The target was a Gcp-like domain-containing protein from the Patescibacteria group.

Target sequence: MGNIILNIDASETKKVKVIISENKKVLVVKQSQDSKAESTLSLIKEALNQINIKIEDIDKIYVNQGPGSFTGLRIGLSIANTVSFLLLKKVNDEELGSIVEPIYQM

Starting nanobody (VHH) sequence: QVQLVESGGGLVQAGGSLRLSCAASRRTGSIDAMAWFRQAPGKEREFVAKISWSSGSTTYGDSVKGRFTISRDNAEYLVYLQMDSLKPEDTAVYYCAAADEDYDDNYGGLYIYWGQGTQVTVSS

Structure prediction before any mutation:
Amino acid sequence: MGNIILNIDASETKKVKVIISENKKVLVVKQSQDSKAESTLSLIKEALNQINIKIEDIDKIYVNQGPGSFTGLRIGLSIANTVSFLLLKKVNDEELGSIVEPIYQM
Amino acid sequence: QVQLVESGGGLVQAGGSLRLSCAASRRTGSIDAMAWFRQAPGKEREFVAKISWSSGSTTYGDSVKGRFTISRDNAEYLVYLQMDSLKPEDTAVYYCAAADEDYDDNYGGLYIYWGQGTQVTVSS
Repeated sequence: MGNIILNIDASETKKVKVIISENKKVLVVKQSQDSKAESTLSLIKEALNQINIKIEDIDKIYVNQGPGSFTGLRIGLSIANTVSFLLLKKVNDEELGSIVEPIYQM
Repeated sequence: QVQLVESGGGLVQAGGSLRLSCAASRRTGSIDAMAWFRQAPGKEREFVAKISWSSGSTTYGDSVKGRFTISRDNAEYLVYLQMDSLKPEDTAVYYCAAADEDYDDNYGGLYIYWGQGTQVTVSS
């Protein structure tokens, strides 16, 4: 069993994408035209179910910090930070307990 | 925290050339791929080109193959996109992005860090 990564990308307007990979290989991609928190959580659940793994099997989380949709970024980052807290897994390779924040346009 | 900054965008006539640059604020051992994506108004974000940091191997999107060249400067944490034979269809905001692995797929969702984008406009 390799390093399993959950990627969350809510940077595009009214679009969210969830990708689970192992090492260099993409295992599943799920997306929705609805960037609400419920939809994002549902995509994660669907992705895990499709490859028959549990959320506890995720080794780390990556999330798109932006630039992009302000509302979408906040939702994606909130979900990533919450999953990190519950599972004690790093987000974007930051120290545990750090909160990953959006990068605003300069 | 890694920050990507693009430069080199602008207005150019069809058939012309531009060179885009992307500088990373710091290098980490967790980044192994850097890429360019682009998005034209009303269209999906499109993969343009990728370079592996460790191996130097390159991949190109079909629409730019033969016209664009991605390269890197290992000493300076810089990635370049040389764009030749530009067409009006190349008009877009160009984004630099970085990922932890050189994935087999080129989904934008695999890229952790993104620049703010630089506008390229190709007039006919």

Nothing was measured at the bench; all structures and effects on binding are computed predictions.

The first variant, E101D/Y111R in the nanobody's CDR3 (numbered sequentially along the chain), gave a large predicted loss against the starting design, which served as the baseline. Glu101 had rested against target Lys24, while Tyr111 had only grazed target Asn64. With the acid shortened and the aromatic ring replaced by a cation, the binder could not be placed reliably, and neither change could be singled out.

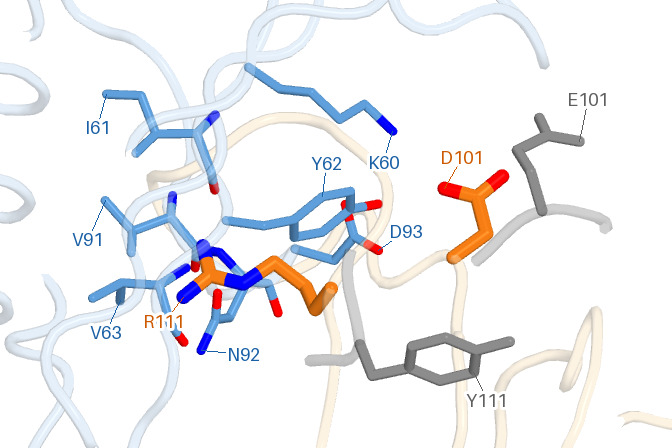
E101D/Y111R is overlaid on the baseline pose near target Lys60 to Val63 and Val91 to Asp93, with old side chains gray, new ones orange and target residues blue. Here and below, any dashes link polar atoms that lie close in one sampled model; some don't hold up in repeat predictions, and the text doesn't count them.

D105G/I112V was predicted to improve binding. Glycine gave up most of the contact that Asp105 had made with target Val26, and the smaller Val112 still lay against target Tyr62 and Asn92. Nearby, binder Tyr103 reached target Ser21, and binder Asp104 gained contact with target Lys25 and a hydrogen bond to the Val26 backbone, although Ser30 in CDR1 lost its bond to target Asp93. A flexible glycine may have let the loop settle, but its share was not isolated. Both changes entered the baseline.

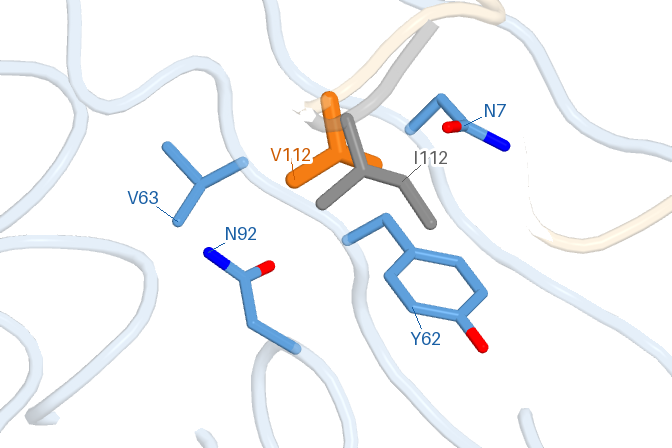
I112V is shown with target Asn7, Tyr62, Val63 and Asn92.

With Y103E, computed binding went down sharply. The tyrosine had lain against target Ser21 and Lys24, and the glutamate variant had no dependable bound arrangement. An acid might seem a natural partner for lysine, but the broad surface of the ring probably mattered more here.

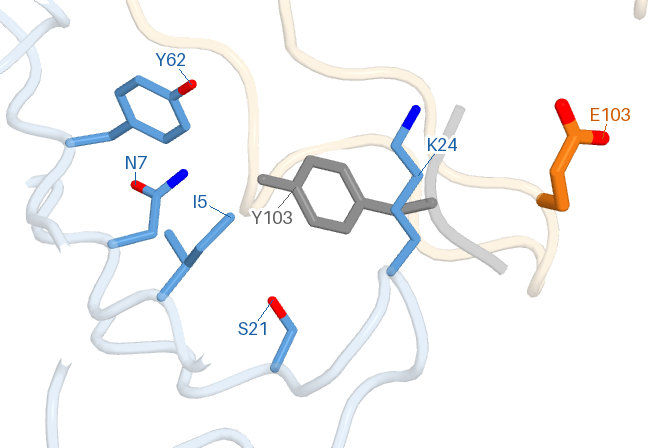
Y103E is shown among target Ile5, Asn7, Ser21, Lys24 and Tyr62.

The calculation disfavored E101D/D104E. Asp101 stayed against target Lys24 and formed a salt bridge with it. Glu104 kept the main-chain hydrogen bond to that lysine, but lost the contact with target Lys25 and the bond to the Val26 backbone. Since both charges were conserved, side-chain length was the likely issue, perhaps at binder position 104, where the contacts disappeared.

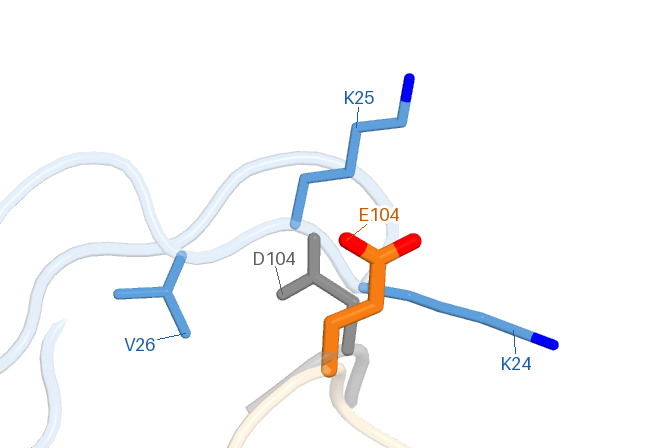
D104E is shown beside target Lys24, Lys25 and Val26.

The predicted effect of Y107D was positive. Tyr107 had covered a hydrophobic patch formed by target Ile19, Val26 and Val29. Aspartate left both valines, retained Ile19 and formed a salt bridge with target Lys17. At this edge of the patch, pairing a charge was apparently worth more than the ring's extra coverage, and Asp107 was carried forward.

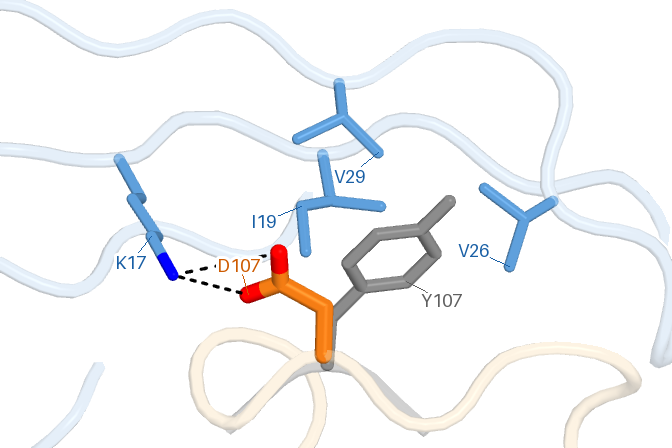
Y107D is shown with target Lys17, Ile19, Val26 and Val29.

D100V was predicted to impair binding. Valine leaned on target Tyr62 just as aspartate had, so the local contact did not explain the result. Elsewhere, binder Asp104 lost its main-chain bond to target Lys24 and its contact with Lys25. These losses may have outweighed new salt bridges from binder Arg26 and Asp32 to target Glu94 and Lys24, respectively.

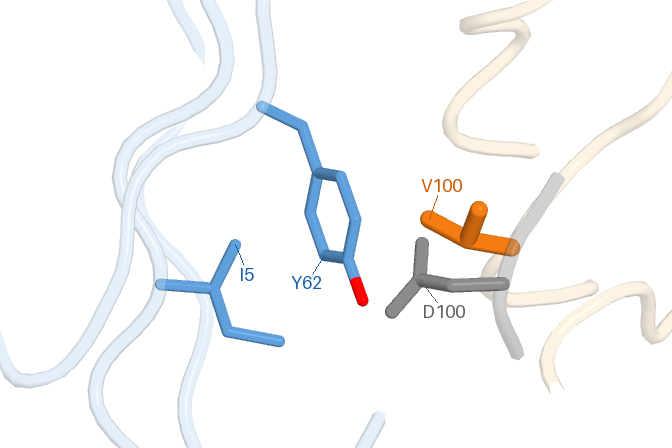
D100V is shown next to target Ile5 and Tyr62.

D100Y/D102I brought a predicted gain. Tyr100 kept the contact with target Tyr62, extended to Asn92 and Asp93, and hydrogen-bonded to the Asn92 backbone, as suits a ring with a polar tip. Ile102, like the aspartate before it, only brushed target Lys24. Binder Glu101 gained contact with target Ile5, binder Tyr103 a hydrogen bond to target Asn7, and binder Val112 contact with target Val63. The new tyrosine offered the more visible explanation, though removing the charge at 102 may also have helped. The pair joined the baseline.

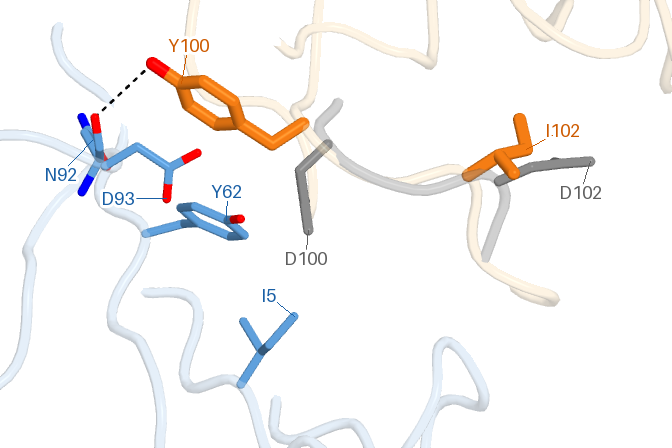
D100Y/D102I is shown with target Ile5, Tyr62, Asn92 and Asp93.

Y100I was strongly disfavored by the calculation. Isoleucine still touched target Tyr62, Asn92 and Asp93, but its side chain could not supply the hydrogen bond to the Asn92 backbone. The salt bridge from binder Glu101 to target Lys24 also disappeared, as did the packing of binder Tyr103 on that lysine. Hydrophobic contact alone seemed insufficient to seat the loop.

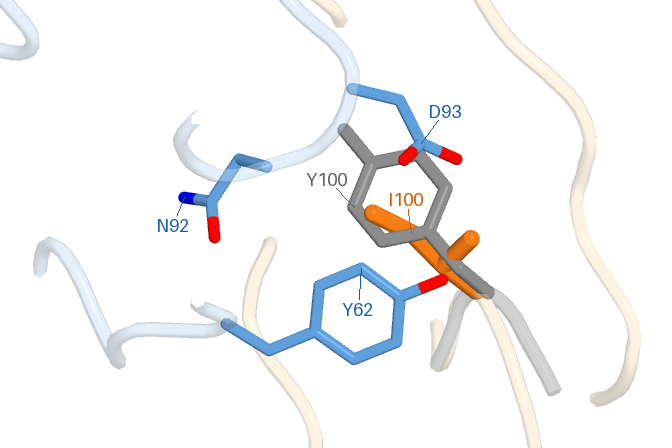
Y100I is shown against target Tyr62, Asn92 and Asp93.

For G105N/Y111V, the predicted effect was strongly negative, and no reliable complex emerged. Gly105 had made only glancing contact with target Val26, and Tyr111 with target Asn64, so direct contacts explained little. Either residue may have been supporting the shape of CDR3.

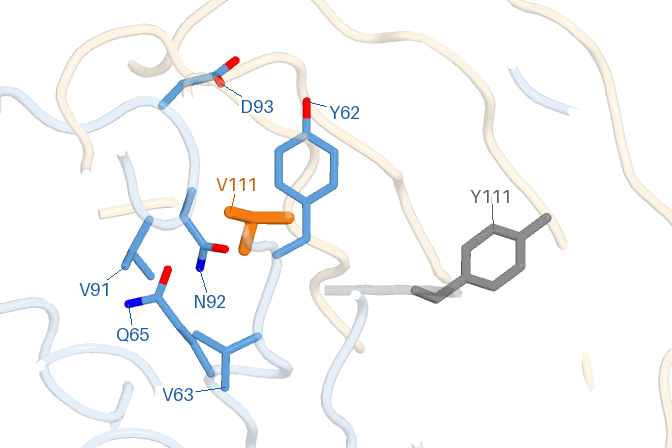
Y111V is overlaid on the baseline pose near target Tyr62, Val63, Gln65 and Val91 to Asp93.

Computed binding fell steeply with G105L/L110S. Leu110 had covered target Ile19 and Val26, whereas serine scarcely reached Ile19 and Asn7. The new Leu105 took over both hydrophobic contacts, but its neighbor Asp104 lost its hold on target Lys24 to Val26. Supplying a leucine from another position was no substitute, possibly because it displaced the loop.

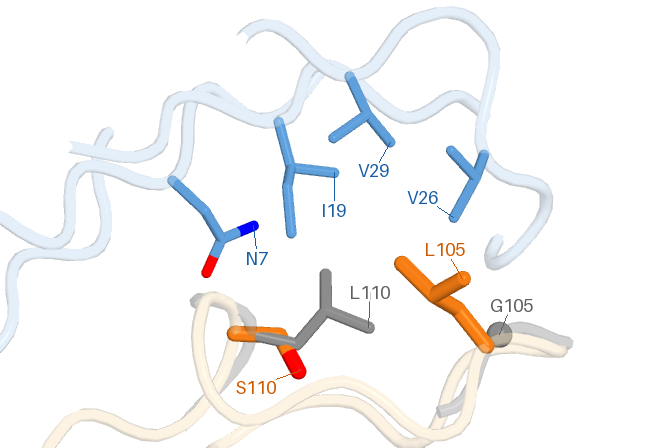
G105L/L110S is shown with target Asn7, Ile19, Val26 and Val29.

D104G produced a large predicted loss. Aspartate had hydrogen-bonded to the target backbone at Lys24 and Val26 and lain against Lys25, while glycine made no lasting contact. Even the bond between main chains vanished, although glycine could in principle form it. Binder Glu101 and Tyr103 lost interactions too, suggesting that the aspartate helped to organize this whole stretch.

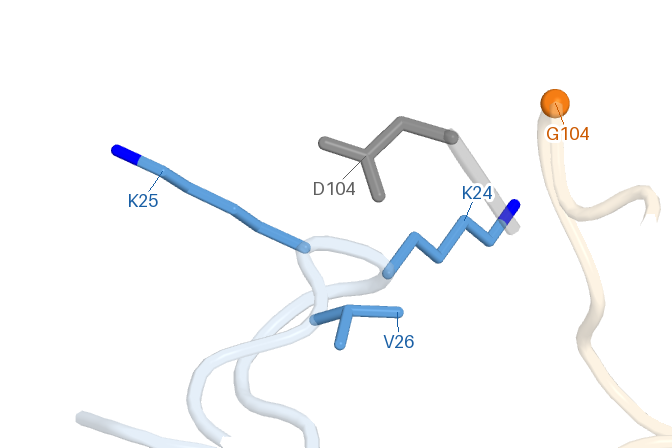
D104G is shown beside target Lys24, Lys25 and Val26.

G108N/Y111D was predicted to impair binding severely. Gly108 had been in marginal contact with target Asp9, and Tyr111 with target Asn64; the variant's placement was too uncertain to interpret. Each variant lacking Tyr111 had behaved this way, which hinted at a structural role for the ring, although a second change was always present.

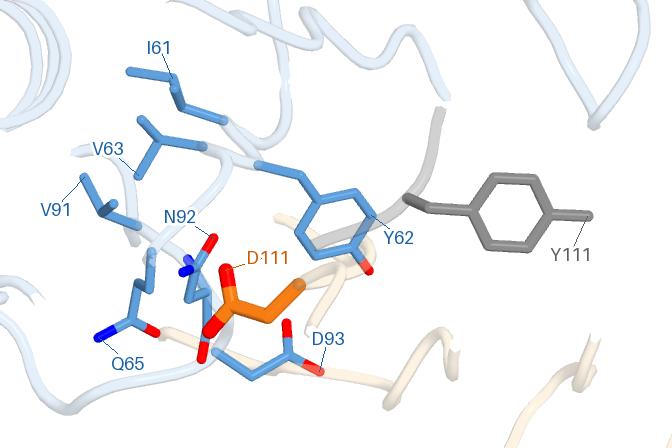
Y111D is overlaid on the baseline pose near target Ile61 to Val63, Gln65 and Val91 to Asp93.

With Y100W, computed binding went down. Tryptophan preserved the packing on target Tyr62, Asn92 and Asp93 but not the bond to the Asn92 backbone, and binder Tyr113 no longer lay against target Gln65 and Ile103. The penalty was milder than for isoleucine, consistent with a site that suits an aromatic ring and additionally rewards the tyrosine hydroxyl.

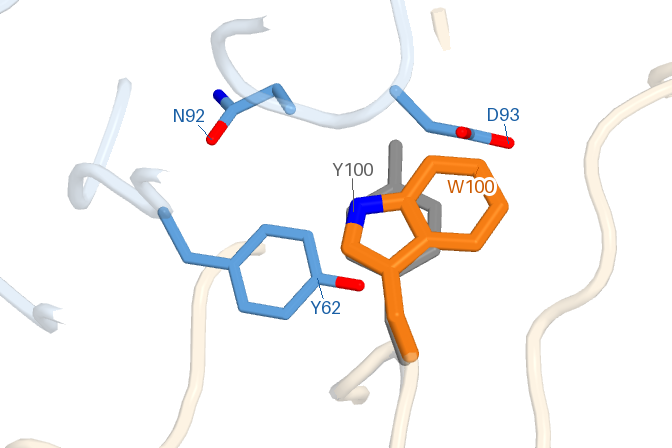
Y100W is shown against target Tyr62, Asn92 and Asp93.

V112P left predicted binding essentially unchanged. Proline retained the main-chain hydrogen bond with target Gln65, presumably through its carbonyl, since it has no amide hydrogen. It gave up valine's packing on target Tyr62 and Val63, and binder Tyr113 lost packing as well. The contacts did not show why this cost so little. Valine stayed in the baseline.

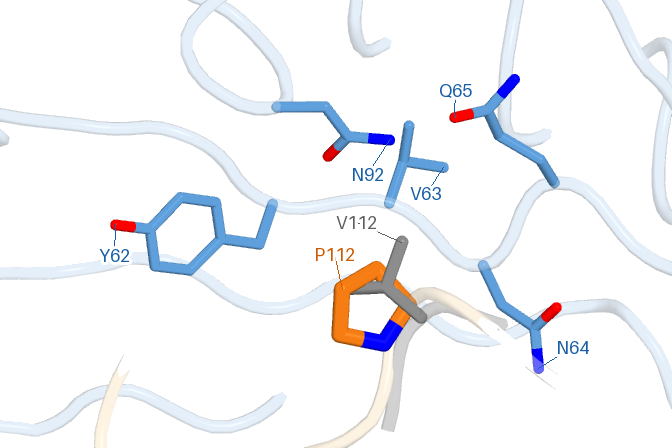
V112P is shown with target Tyr62 to Gln65 and Asn92.

The calculation heavily disfavored Y103D/L110Y. Asp103 still touched target Lys24 but lacked the tyrosine's hydrogen bond to Asn7 and contact with Ser21. Tyr110 kept target Ile19 and exchanged Val26 for Asn7. Binder Glu101 and Asp104 also lost their bonds to target Lys24. Either change could have been responsible, though the result agreed with that of the earlier acid at binder position 103.

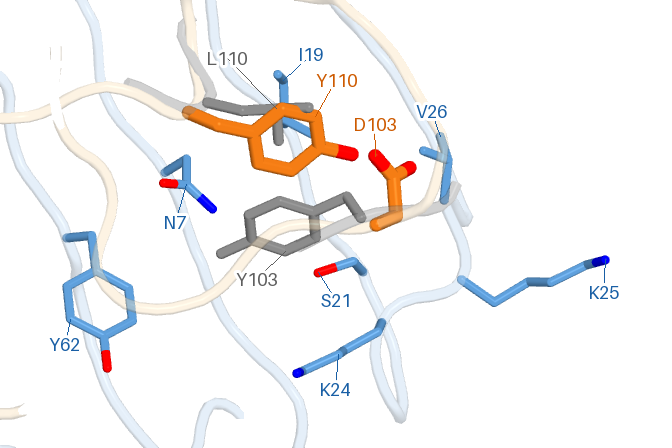
Y103D/L110Y is shown among target Asn7, Ile19, Ser21, Lys24 to Val26 and Tyr62.

V112N/Y113S had a large negative predicted effect. Asn112 kept the main-chain bond to target Gln65 and added a hydrogen bond to target Asn7, but left Tyr62. Tyr113 had hydrogen-bonded to target Gln65 and rested on it and on target Ile103, whereas serine merely skimmed Asn64 and Gly66. Binder Tyr100 also lost its bond to target Asn92, and framework Glu44 its salt bridge to target Lys15. The new polar contacts apparently could not make up the difference.

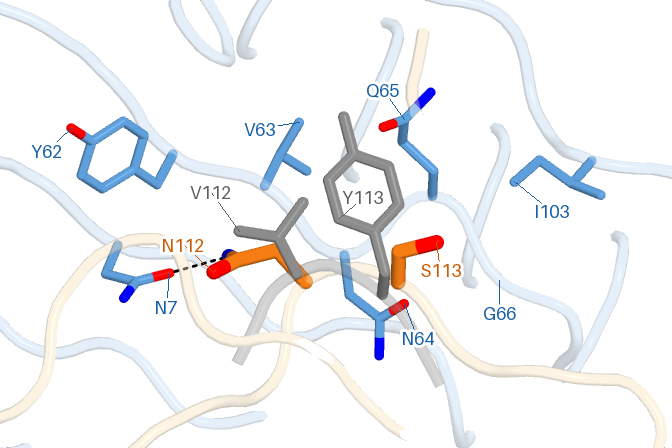
V112N/Y113S is shown with target Asn7, Tyr62 to Gly66 and Ile103.

L110Y/Y113T led to a steep predicted loss. Tyr110 reached target Ile19 but, unlike leucine, not Val26. Thr113 preserved a hydrogen bond to target Gln65 without the ring's packing on that residue and Ile103. Binder Tyr100, Glu101 and Tyr103 each lost a polar interaction, so altered packing at one or both positions may have unsettled the rest of the loop.

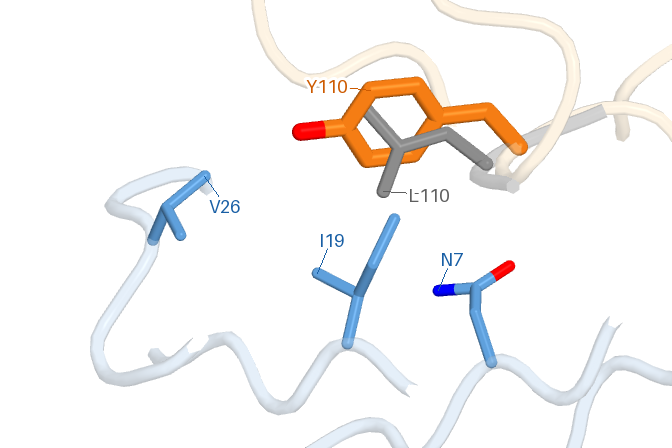
L110Y is shown beside target Asn7, Ile19 and Val26.

The best design overall carried D100Y/D102I/D105G/Y107D/I112V. It showed a large predicted gain over the starting nanobody, with an interface modelled at moderate confidence.

Final sequence: QVQLVESGGGLVQAGGSLRLSCAASRRTGSIDAMAWFRQAPGKEREFVAKISWSSGSTTYGDSVKGRFTISRDNAEYLVYLQMDSLKPEDTAVYYCAAAYEIYDGNDGGLYVYWGQGTQVTVSS

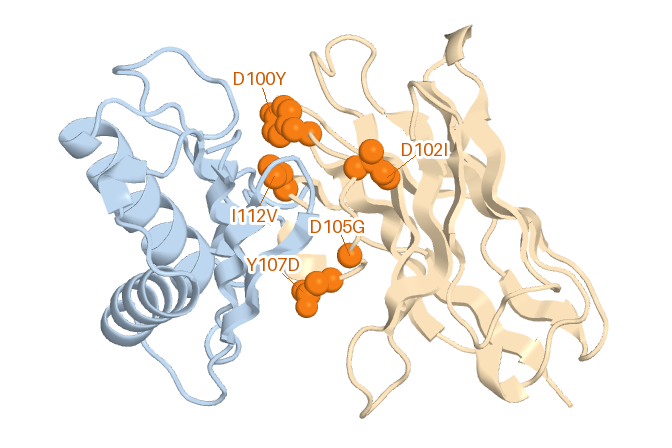
The whole final complex is shown with the target pale blue, the binder pale orange and the side chains that differ from the start as orange spheres.

Against this target, the predictions favored an interface carried mainly by CDR3, with tyrosines that both packed and hydrogen-bonded: Tyr100 at target Tyr62, Asn92 and Asp93; Tyr103 at target Asn7, Ser21 and Lys24; and Tyr113 at target Gln65 and Ile103. They favored acids with specific partners, namely Asp104 along the target backbone from Lys24 to Val26 and Asp107 at target Lys17, while Glu101 paired with target Lys24. Leu110 supplied an aliphatic cover for target Ile19 and Val26, and binder position 112 accepted valine or proline with its main-chain bond to target Gln65 intact. Outside the loop, binder Ser30, Glu44, Arg45 and Trp114 made polar contacts with target Asp93, Lys15, Asp9 and Gly66, respectively, but were never varied.

The calculations argued against valine, isoleucine or tryptophan at binder position 100, an acid at 103 and glycine at 104. On the weaker evidence of paired changes, they also favored keeping Gly105, Leu110, Tyr111 and Tyr113, even though Gly105 and Tyr111 hardly met the target. New contacts generally brought no predicted benefit when the loop lost its hold on the target backbone around Lys24 to Val26.